# Fitting a nanobody to a bacterial four-helix bundle

A helical surface that mixes hydrophobic side chains with charges and amides poses an awkward chemical problem. A binder must cover the greasy parts while leaving every polar group either a partner or access to water. The target here was such a surface, on a bacterial four-helix bundle protein, and the binder was a nanobody.

Target sequence: MAGTIPERDWKIMKMASQNLLETFYKRINQQAIAILKEDTSSEHEKYLKLSQLMQNSNRMIGECFDDWRRSKLIVRLLALQHHGLLSPDLVDQLTEETQKTLKAFEEIRKEA

Starting nanobody: EVQLVESGGGLVQAGGSLRLSCVASGINLDYSFMAWYRQPPGNERDWVATIADDETLYADSVKGRFTVSRDNAKNTLYLQMNSLEPEDTATYYCWDGTNNIWGQGTLVTVSS

A model of the two together, with the target as the first chain:
Amino acid sequence: MAGTIPERDWKIMKMASQNLLETFYKRINQQAIAILKEDTSSEHEKYLKLSQLMQNSNRMIGECFDDWRRSKLIVRLLALQHHGLLSPDLVDQLTEETQKTLKAFEEIRKEA
Amino acid sequence: EVQLVESGGGLVQAGGSLRLSCVASGINLDYSFMAWYRQPPGNERDWVATIADDETLYADSVKGRFTVSRDNAKNTLYLQMNSLEPEDTATYYCWDGTNNIWGQGTLVTVSS
Repeated sequence: MAGTIPERDWKIMKMASQNLLETFYKRINQQAIAILKEDTSSEHEKYLKLSQLMQNSNRMIGECFDDWRRSKLIVRLLALQHHGLLSPDLVDQLTEETQKTLKAFEEIRKEA
Repeated sequence: EVQLVESGGGLVQAGGSLRLSCVASGINLDYSFMAWYRQPPGNERDWVATIADDETLYADSVKGRFTVSRDNAKNTLYLQMNSLEPEDTATYYCWDGTNNIWGQGTLVTVSS
């Protein structure tokens, strides 16, 4: 049913979204530094790894952060969970209904 | 190195007030996503309030009685607790969402 997303969940995630995006960028920047510091890689190899890192990073931004709408909140939460951006302590702030949904999807993934 | 230190807890009679402090080091509270939680004796930790930038959100059980705020010059998060009830008895923790770091907690006991 469209429009049944709890207002609390929407507000919490809207408040958290910029912080989550900054956390994501920090991870990517750290990985880029590690690539650039590799002793055994040629400059060409480093360039290709960086290019791949940026392409993968842009795709993850699209999955987790683009098109931020109430009707898509559960999809965004699942993407954030999949990529390790959704800490259990942030999830604790959400409604119990949403917490149960996230737990159910996580259990399905681990069984598959 | 990020550290959070809570203080201001103690024994207070019902109807009274306390102000809790959480001093942060190694973190800039500008653009932070932070929260207060509490753990009643023998129970699980419960979310109390969240602050990001100038936005705040409260659990229903404390809405209208508790106010979260921050002083960026002192790198300190506050929880002003008014009209305290025995059910507010708990260890109160501050949480930093950026680094997923907890303080040690400060005990609040509300007697009738």

All structures and effects on binding described here came from computation, not experiment. Numbering runs sequentially along each chain, without an antibody scheme. Each round mutated the current lead, the best design so far, and was compared with it.

## 1. G97L

G97L, in CDR3, was predicted to be helpful and became the current lead. The glycine had only grazed target N19, whereas leucine rested against target A16 and L90, probably covering hydrophobic surface that had been left bare. Binder F33 also reached target Q93 and the backbone of binder T56 hydrogen-bonded to target K11, although binder W102 lost its hydrogen bond to target D89.

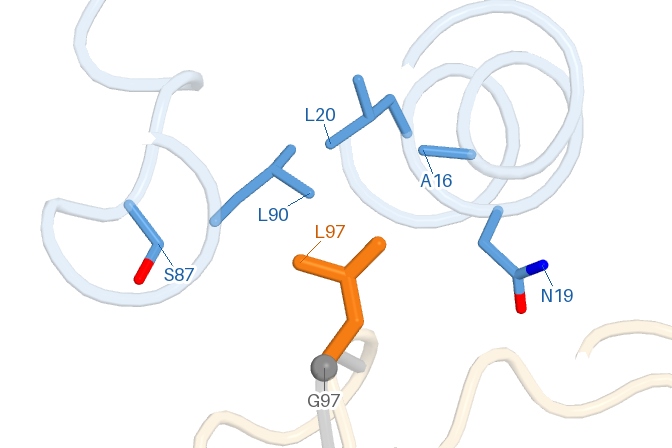
G97L, with the old residue in gray, the new one in orange, and target A16, N19, L20, S87 and L90 in blue. In every panel, a dashed line is a polar contact in that particular model; only those that persist from model to model count as bonds in the text.

## 2. E55D

E55D, in CDR2, was predicted to be harmless, but without a gain it was not kept. Glutamate had lain against target K11 and M15, forming a salt bridge with the lysine. The shorter aspartate retained only the M15 contact, suggesting that the bridge itself was dispensable.

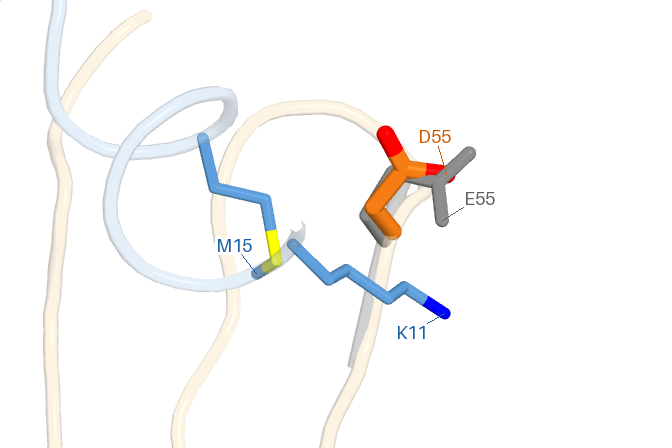
E55D beside target K11 and M15.

## 3. W95Y

The CDR3 mutation W95Y was predicted to be very harmful and was dropped. Tryptophan had covered target D89 and L90, and with tyrosine no reliable binding arrangement emerged. The broad indole may have provided a fit that a single ring could not, though there were no new contacts to inspect.

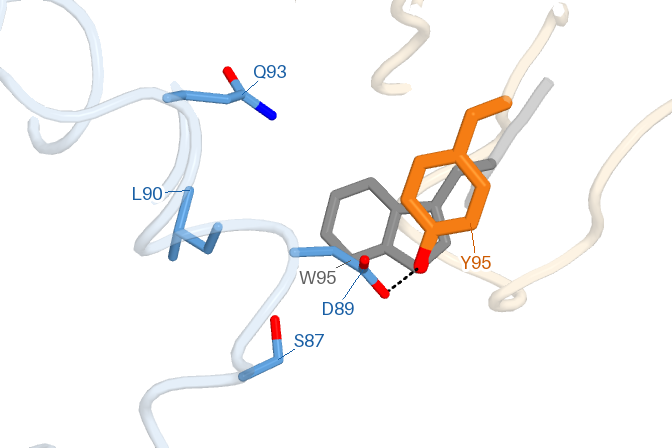
W95Y near target S87, D89, L90 and Q93.

## 4. T98Q

T98Q, also in CDR3, was predicted to be harmless and left the current lead in place. Threonine had hydrogen-bonded to target N19, while the longer glutamine reached target T23 instead. One polar contact apparently stood in for the other.

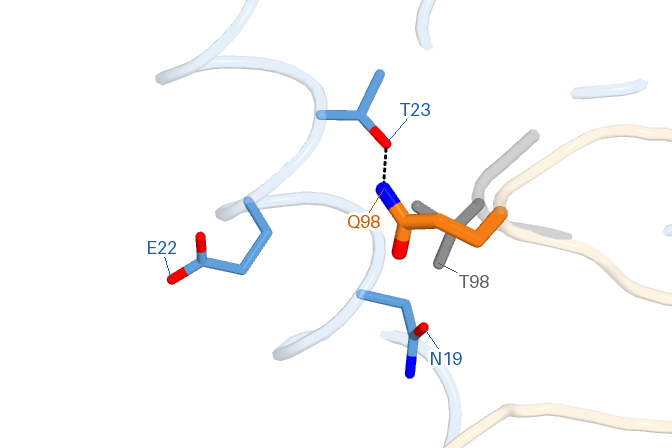
T98Q with target N19, E22 and T23.

## 5. N28D

In CDR1, N28D was predicted to be harmless and was not adopted. Neither residue made a lasting contact with the target, so the added charge probably just faced solvent.

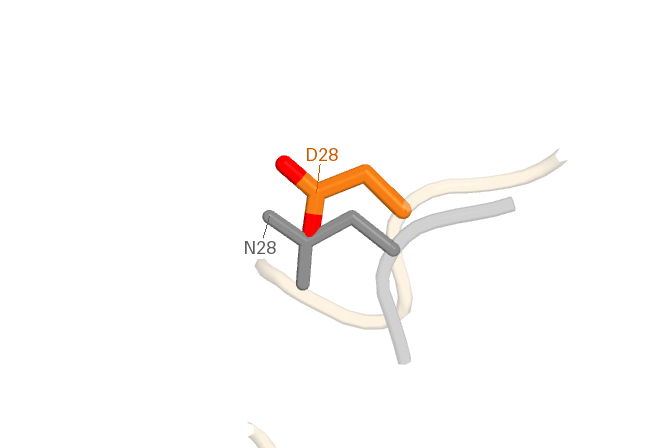
N28D, with no target residue near enough to draw.

## 6. W95N

W95N was predicted to be harmful and was discarded. Asparagine merely brushed target D89 and gave up the tryptophan's contact with L90. Binder L97 picked up D89, but the F33 and T56 contacts gained in round 1 disappeared. Both replacements pointed to a need for the indole, although the contacts did not explain why asparagine cost less than tyrosine.

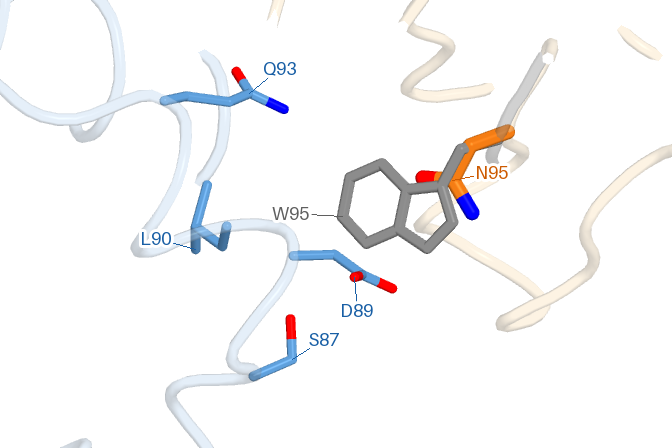
W95N alongside target S87, D89, L90 and Q93.

## 7. A52K

A52K, in CDR2, was predicted to be helpful and entered the current lead. Alanine had simply touched target M15. Lysine preserved that contact and added a hydrogen bond to target N19. It probably suited the spot because its hydrocarbon stem could lie along methionine while its amino group reached a polar partner.

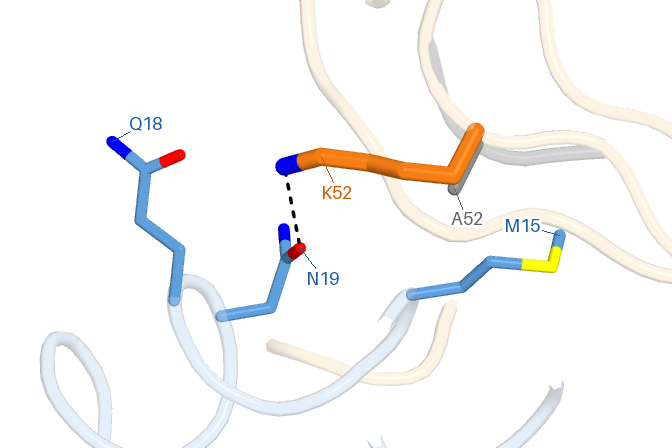
A52K next to target M15, Q18 and N19.

## 8. N99Y

The prediction for N99Y, in CDR3, was that it was harmless, and it was not retained. Both side chains only skimmed target K26. Binder L97 gained contact with target N19, and binder T98 with target E22 and, through its backbone, T23, while binder T50 lost target I12. These shifts brought no net advantage.

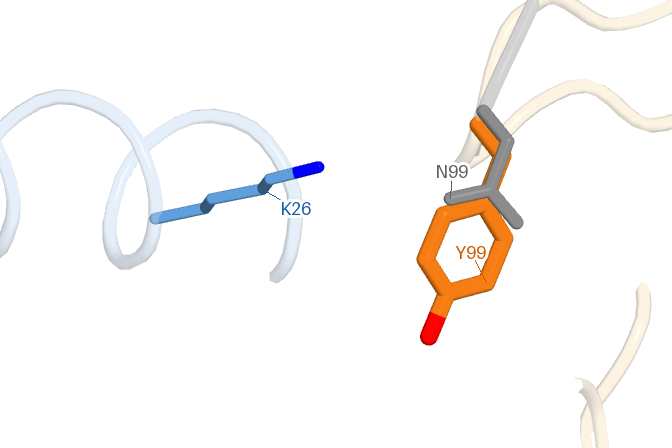
N99Y near target K26.

## 9. D53G/L57V/T98Q

Together, D53G/L57V/T98Q were predicted to be helpful, and all three were carried forward. In CDR2, position 53 had no persistent target contact before or after, while valine at 57 kept leucine's contacts with target R8, K11 and I12 and added M15. In CDR3, Q98 hydrogen-bonded to target N19, as threonine had.

Binder K52 also gained a hydrogen bond to the target M15 backbone, and binder E55 settled against target K11. CDR2 may have seated more closely, but no single mutation could be credited, and T98Q alone had made no difference in an earlier lead.

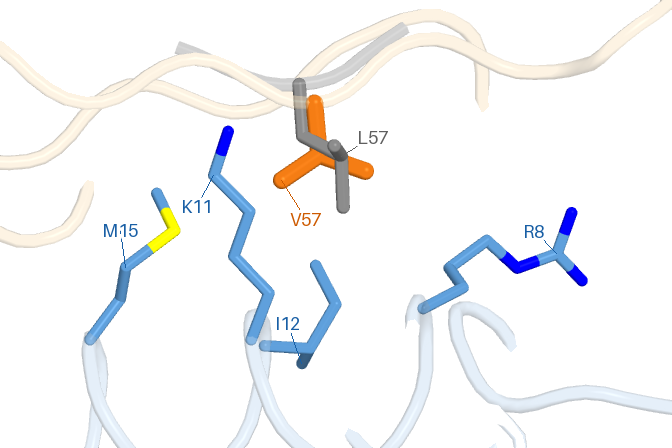
L57V among target R8, K11, I12 and M15.

## 10. K52R

K52R was predicted to be harmless, and the current lead kept its lysine. Arginine reproduced the M15 contact and the hydrogen bonds to target N19 and the M15 backbone. It also touched target Q18, and binder Q98 leaned onto N19, without evident benefit. Either long, basic side chain seemed to serve.

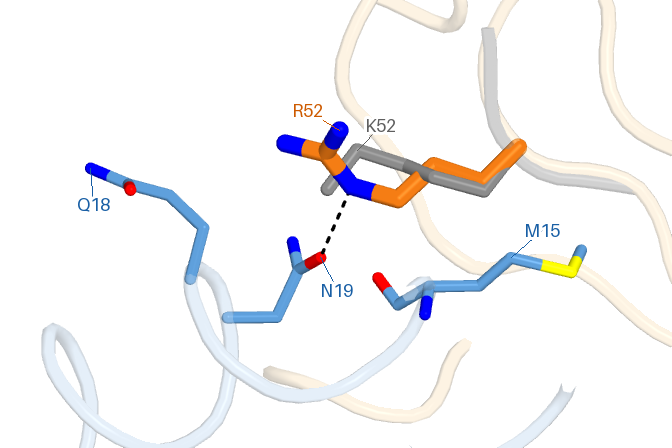
K52R with target M15, Q18 and N19.

## 11. L97E

L97E was predicted to be severely harmful and was rejected. Leucine had by then nestled among target A16, L20 and L90, whereas glutamate scarcely reached N19 and L20. Binder W95 lost target L90, and binder Q98 lost its hydrogen bond to N19. A carboxylate is costly to strip of water, and this hydrophobic patch presumably offered little in return.

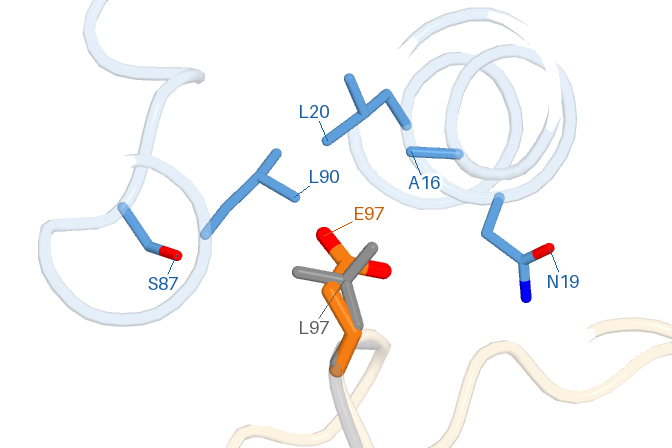
L97E near target A16, N19, L20, S87 and L90.

## 12. K52V/E55P/V57Y

The CDR2 combination K52V/E55P/V57Y was predicted to be very harmful and went no further. No credible complex was obtained. Valine could not supply K52's side-chain hydrogen bonds, proline removed the charge paired with target K11, and tyrosine added bulk where V57 had met target R8, K11, I12 and M15. Any of these could have been responsible.

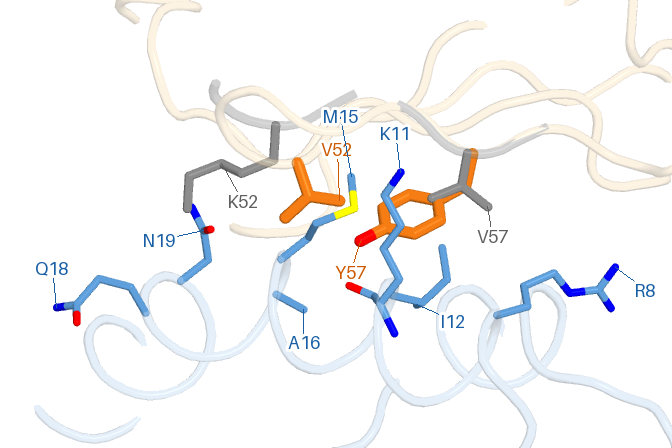
V57Y and K52V, superimposed on the earlier design's pose, with target R8, K11, I12, M15 and N19.

## 13. F33W

F33W, in CDR1, was predicted to do great harm and was not kept. Phenylalanine had spanned target M15, A16, N19, L90 and Q93, but tryptophan lost M15 and Q93. Although binder Q98 gained packing against N19, hydrogen bonds from the binder Y31 backbone to N19 and from binder Y37 to Q93 vanished, as did binder V57's contact with M15. The larger ring probably disturbed an already snug fit.

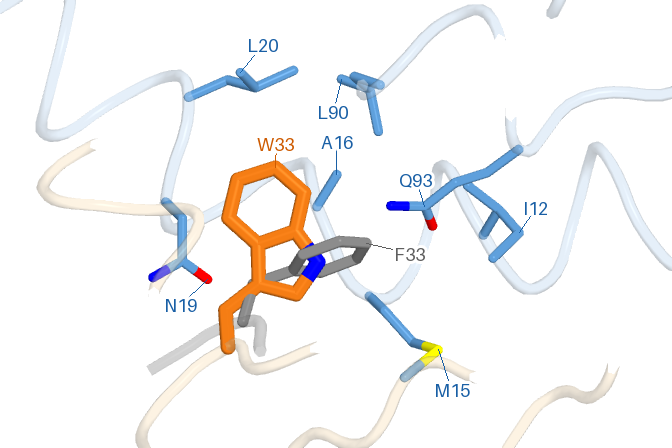
F33W amid target M15, A16, N19, L90 and Q93.

## 14. A35V

A35V, at the end of CDR1, was predicted to be harmful and was set aside. Alanine had hardly reached target Q93. Valine pressed against it, and binder Y37 lost its hydrogen bond to that glutamine. Binder W95 meanwhile traded target L90 for S87. The extra bulk appeared to displace more useful interactions.

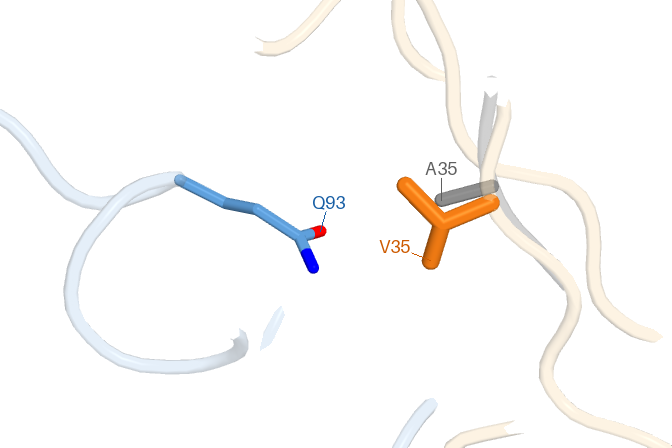
A35V beside target Q93.

## 15. E55R

E55R was predicted to be strongly harmful and was abandoned. Glutamate had touched target M15 and paired with K11, while arginine yielded no dependable pose. Since aspartate had been tolerated without the salt bridge, the likelier problem was a bulky positive group close to target K11 and K14.

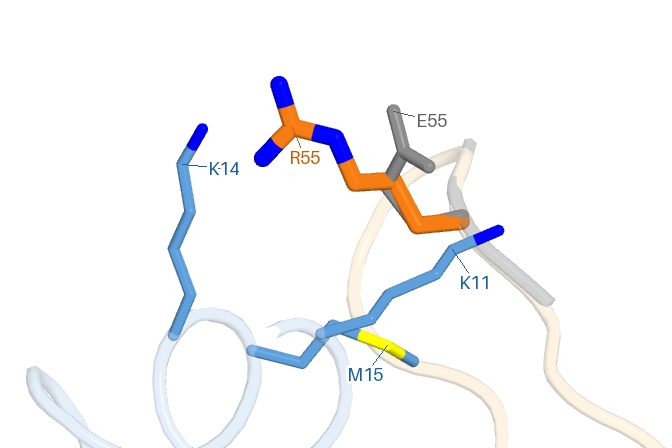
E55R, overlaid on the earlier design's pose, with target K11, K14 and M15.

## 16. S32A/E55D/Q98R

S32A/E55D/Q98R was predicted to be harmful, so the current lead stood. In CDR1, alanine lost serine's faint contact with target N19. D55 still touched target K11 and M15 but formed no salt bridge. R98 gave up glutamine's hydrogen bond to N19, and the binder Y31 backbone lost its own. Weaker pairing with N19 was a plausible cause, though the mutations could not be separated.

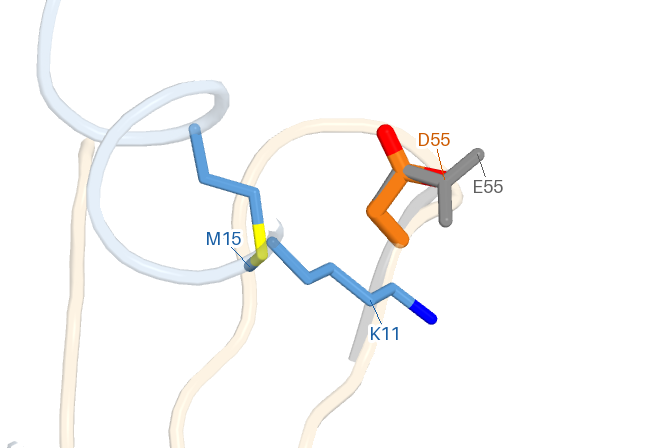
E55D next to target K11 and M15.

## 17. V57W

A large harmful effect was predicted for V57W, which was dropped. Valine had fitted against target R8, K11, I12 and M15, but tryptophan gave no trustworthy complex. Leucine had also been accommodated here, so a large aromatic ring probably exceeded the available room, as tyrosine may have in round 12.

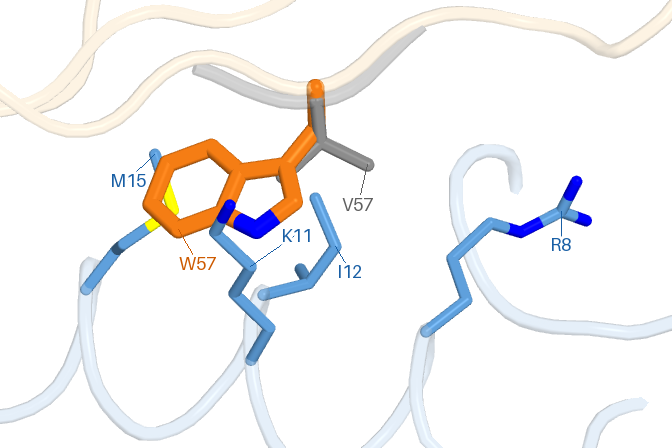
V57W, placed on the earlier design's pose, with target R8, K11, I12 and M15.

## 18. T50L

T50L, in CDR2, was predicted to be very harmful and was not adopted. Threonine had touched target I12 and hydrogen-bonded to Q93. Leucine contacted I12, M15 and Q93 but could not make that bond. Binder F33 gained target I12, while binder W47 lost target R8. The added packing apparently did not repay the crowding or the loss of a polar partner.

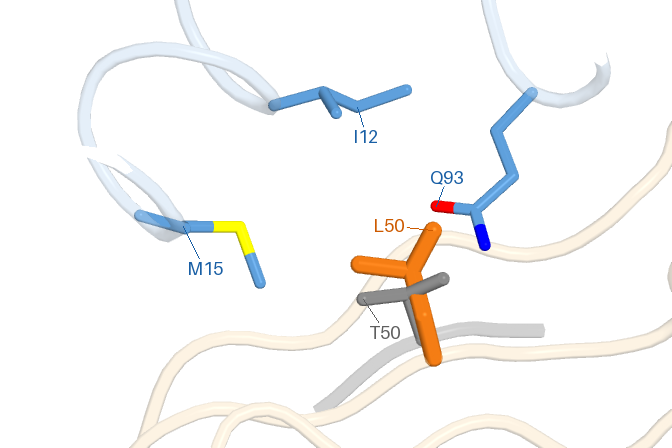
T50L among target I12, M15 and Q93.

## What this target wants

The best design came from round 9 and carried A52K/D53G/L57V/G97L/T98Q. It had a confidently modelled interface and was predicted to bind far better than the starting nanobody.

Final nanobody: EVQLVESGGGLVQAGGSLRLSCVASGINLDYSFMAWYRQPPGNERDWVATIKGDETVYADSVKGRFTVSRDNAKNTLYLQMNSLEPEDTATYYCWDLQNNIWGQGTLVTVSS

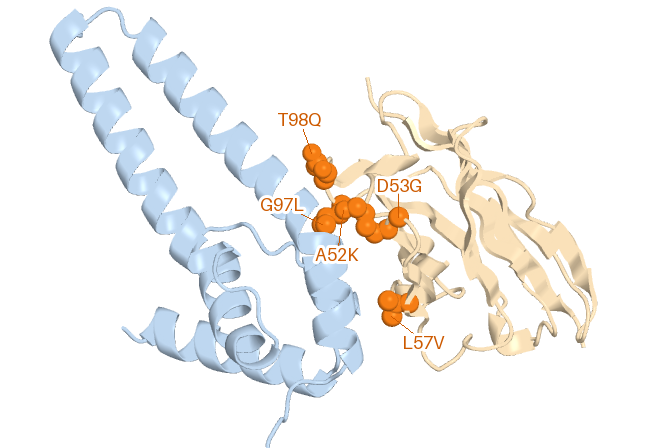
The final complex, with the target in pale blue, the binder in pale orange and side chains changed from the start as orange spheres.

The predictions favored a closely fitted hydrophobic center: binder F33 across target M15, A16 and L90, W95 over target D89 and L90, and leucine at 97 against target A16, L20 and L90. They also favored a modest aliphatic residue at binder position 57, beside target I12 and M15. Framework W47 and W102 extended the modelled interface over target R8 and D89.

Around that center, the predictions favored polar partners. Target Q93 paired with binder Y37 and T50, with a small residue at 35 leaving room. Target N19 paired with lysine or arginine at binder 52 and threonine or glutamine at 98, and target K11 suited an acidic residue at binder 55. Binder positions 28 and 99 tolerated the changes tried.

The predictions argued against extra bulk at binder 33, 35 and 50, large aromatics at 57, replacing W95, a negative charge at 97 and a positive one at 55. Added contacts were worth little when they disturbed the packing and hydrogen bonds already in place.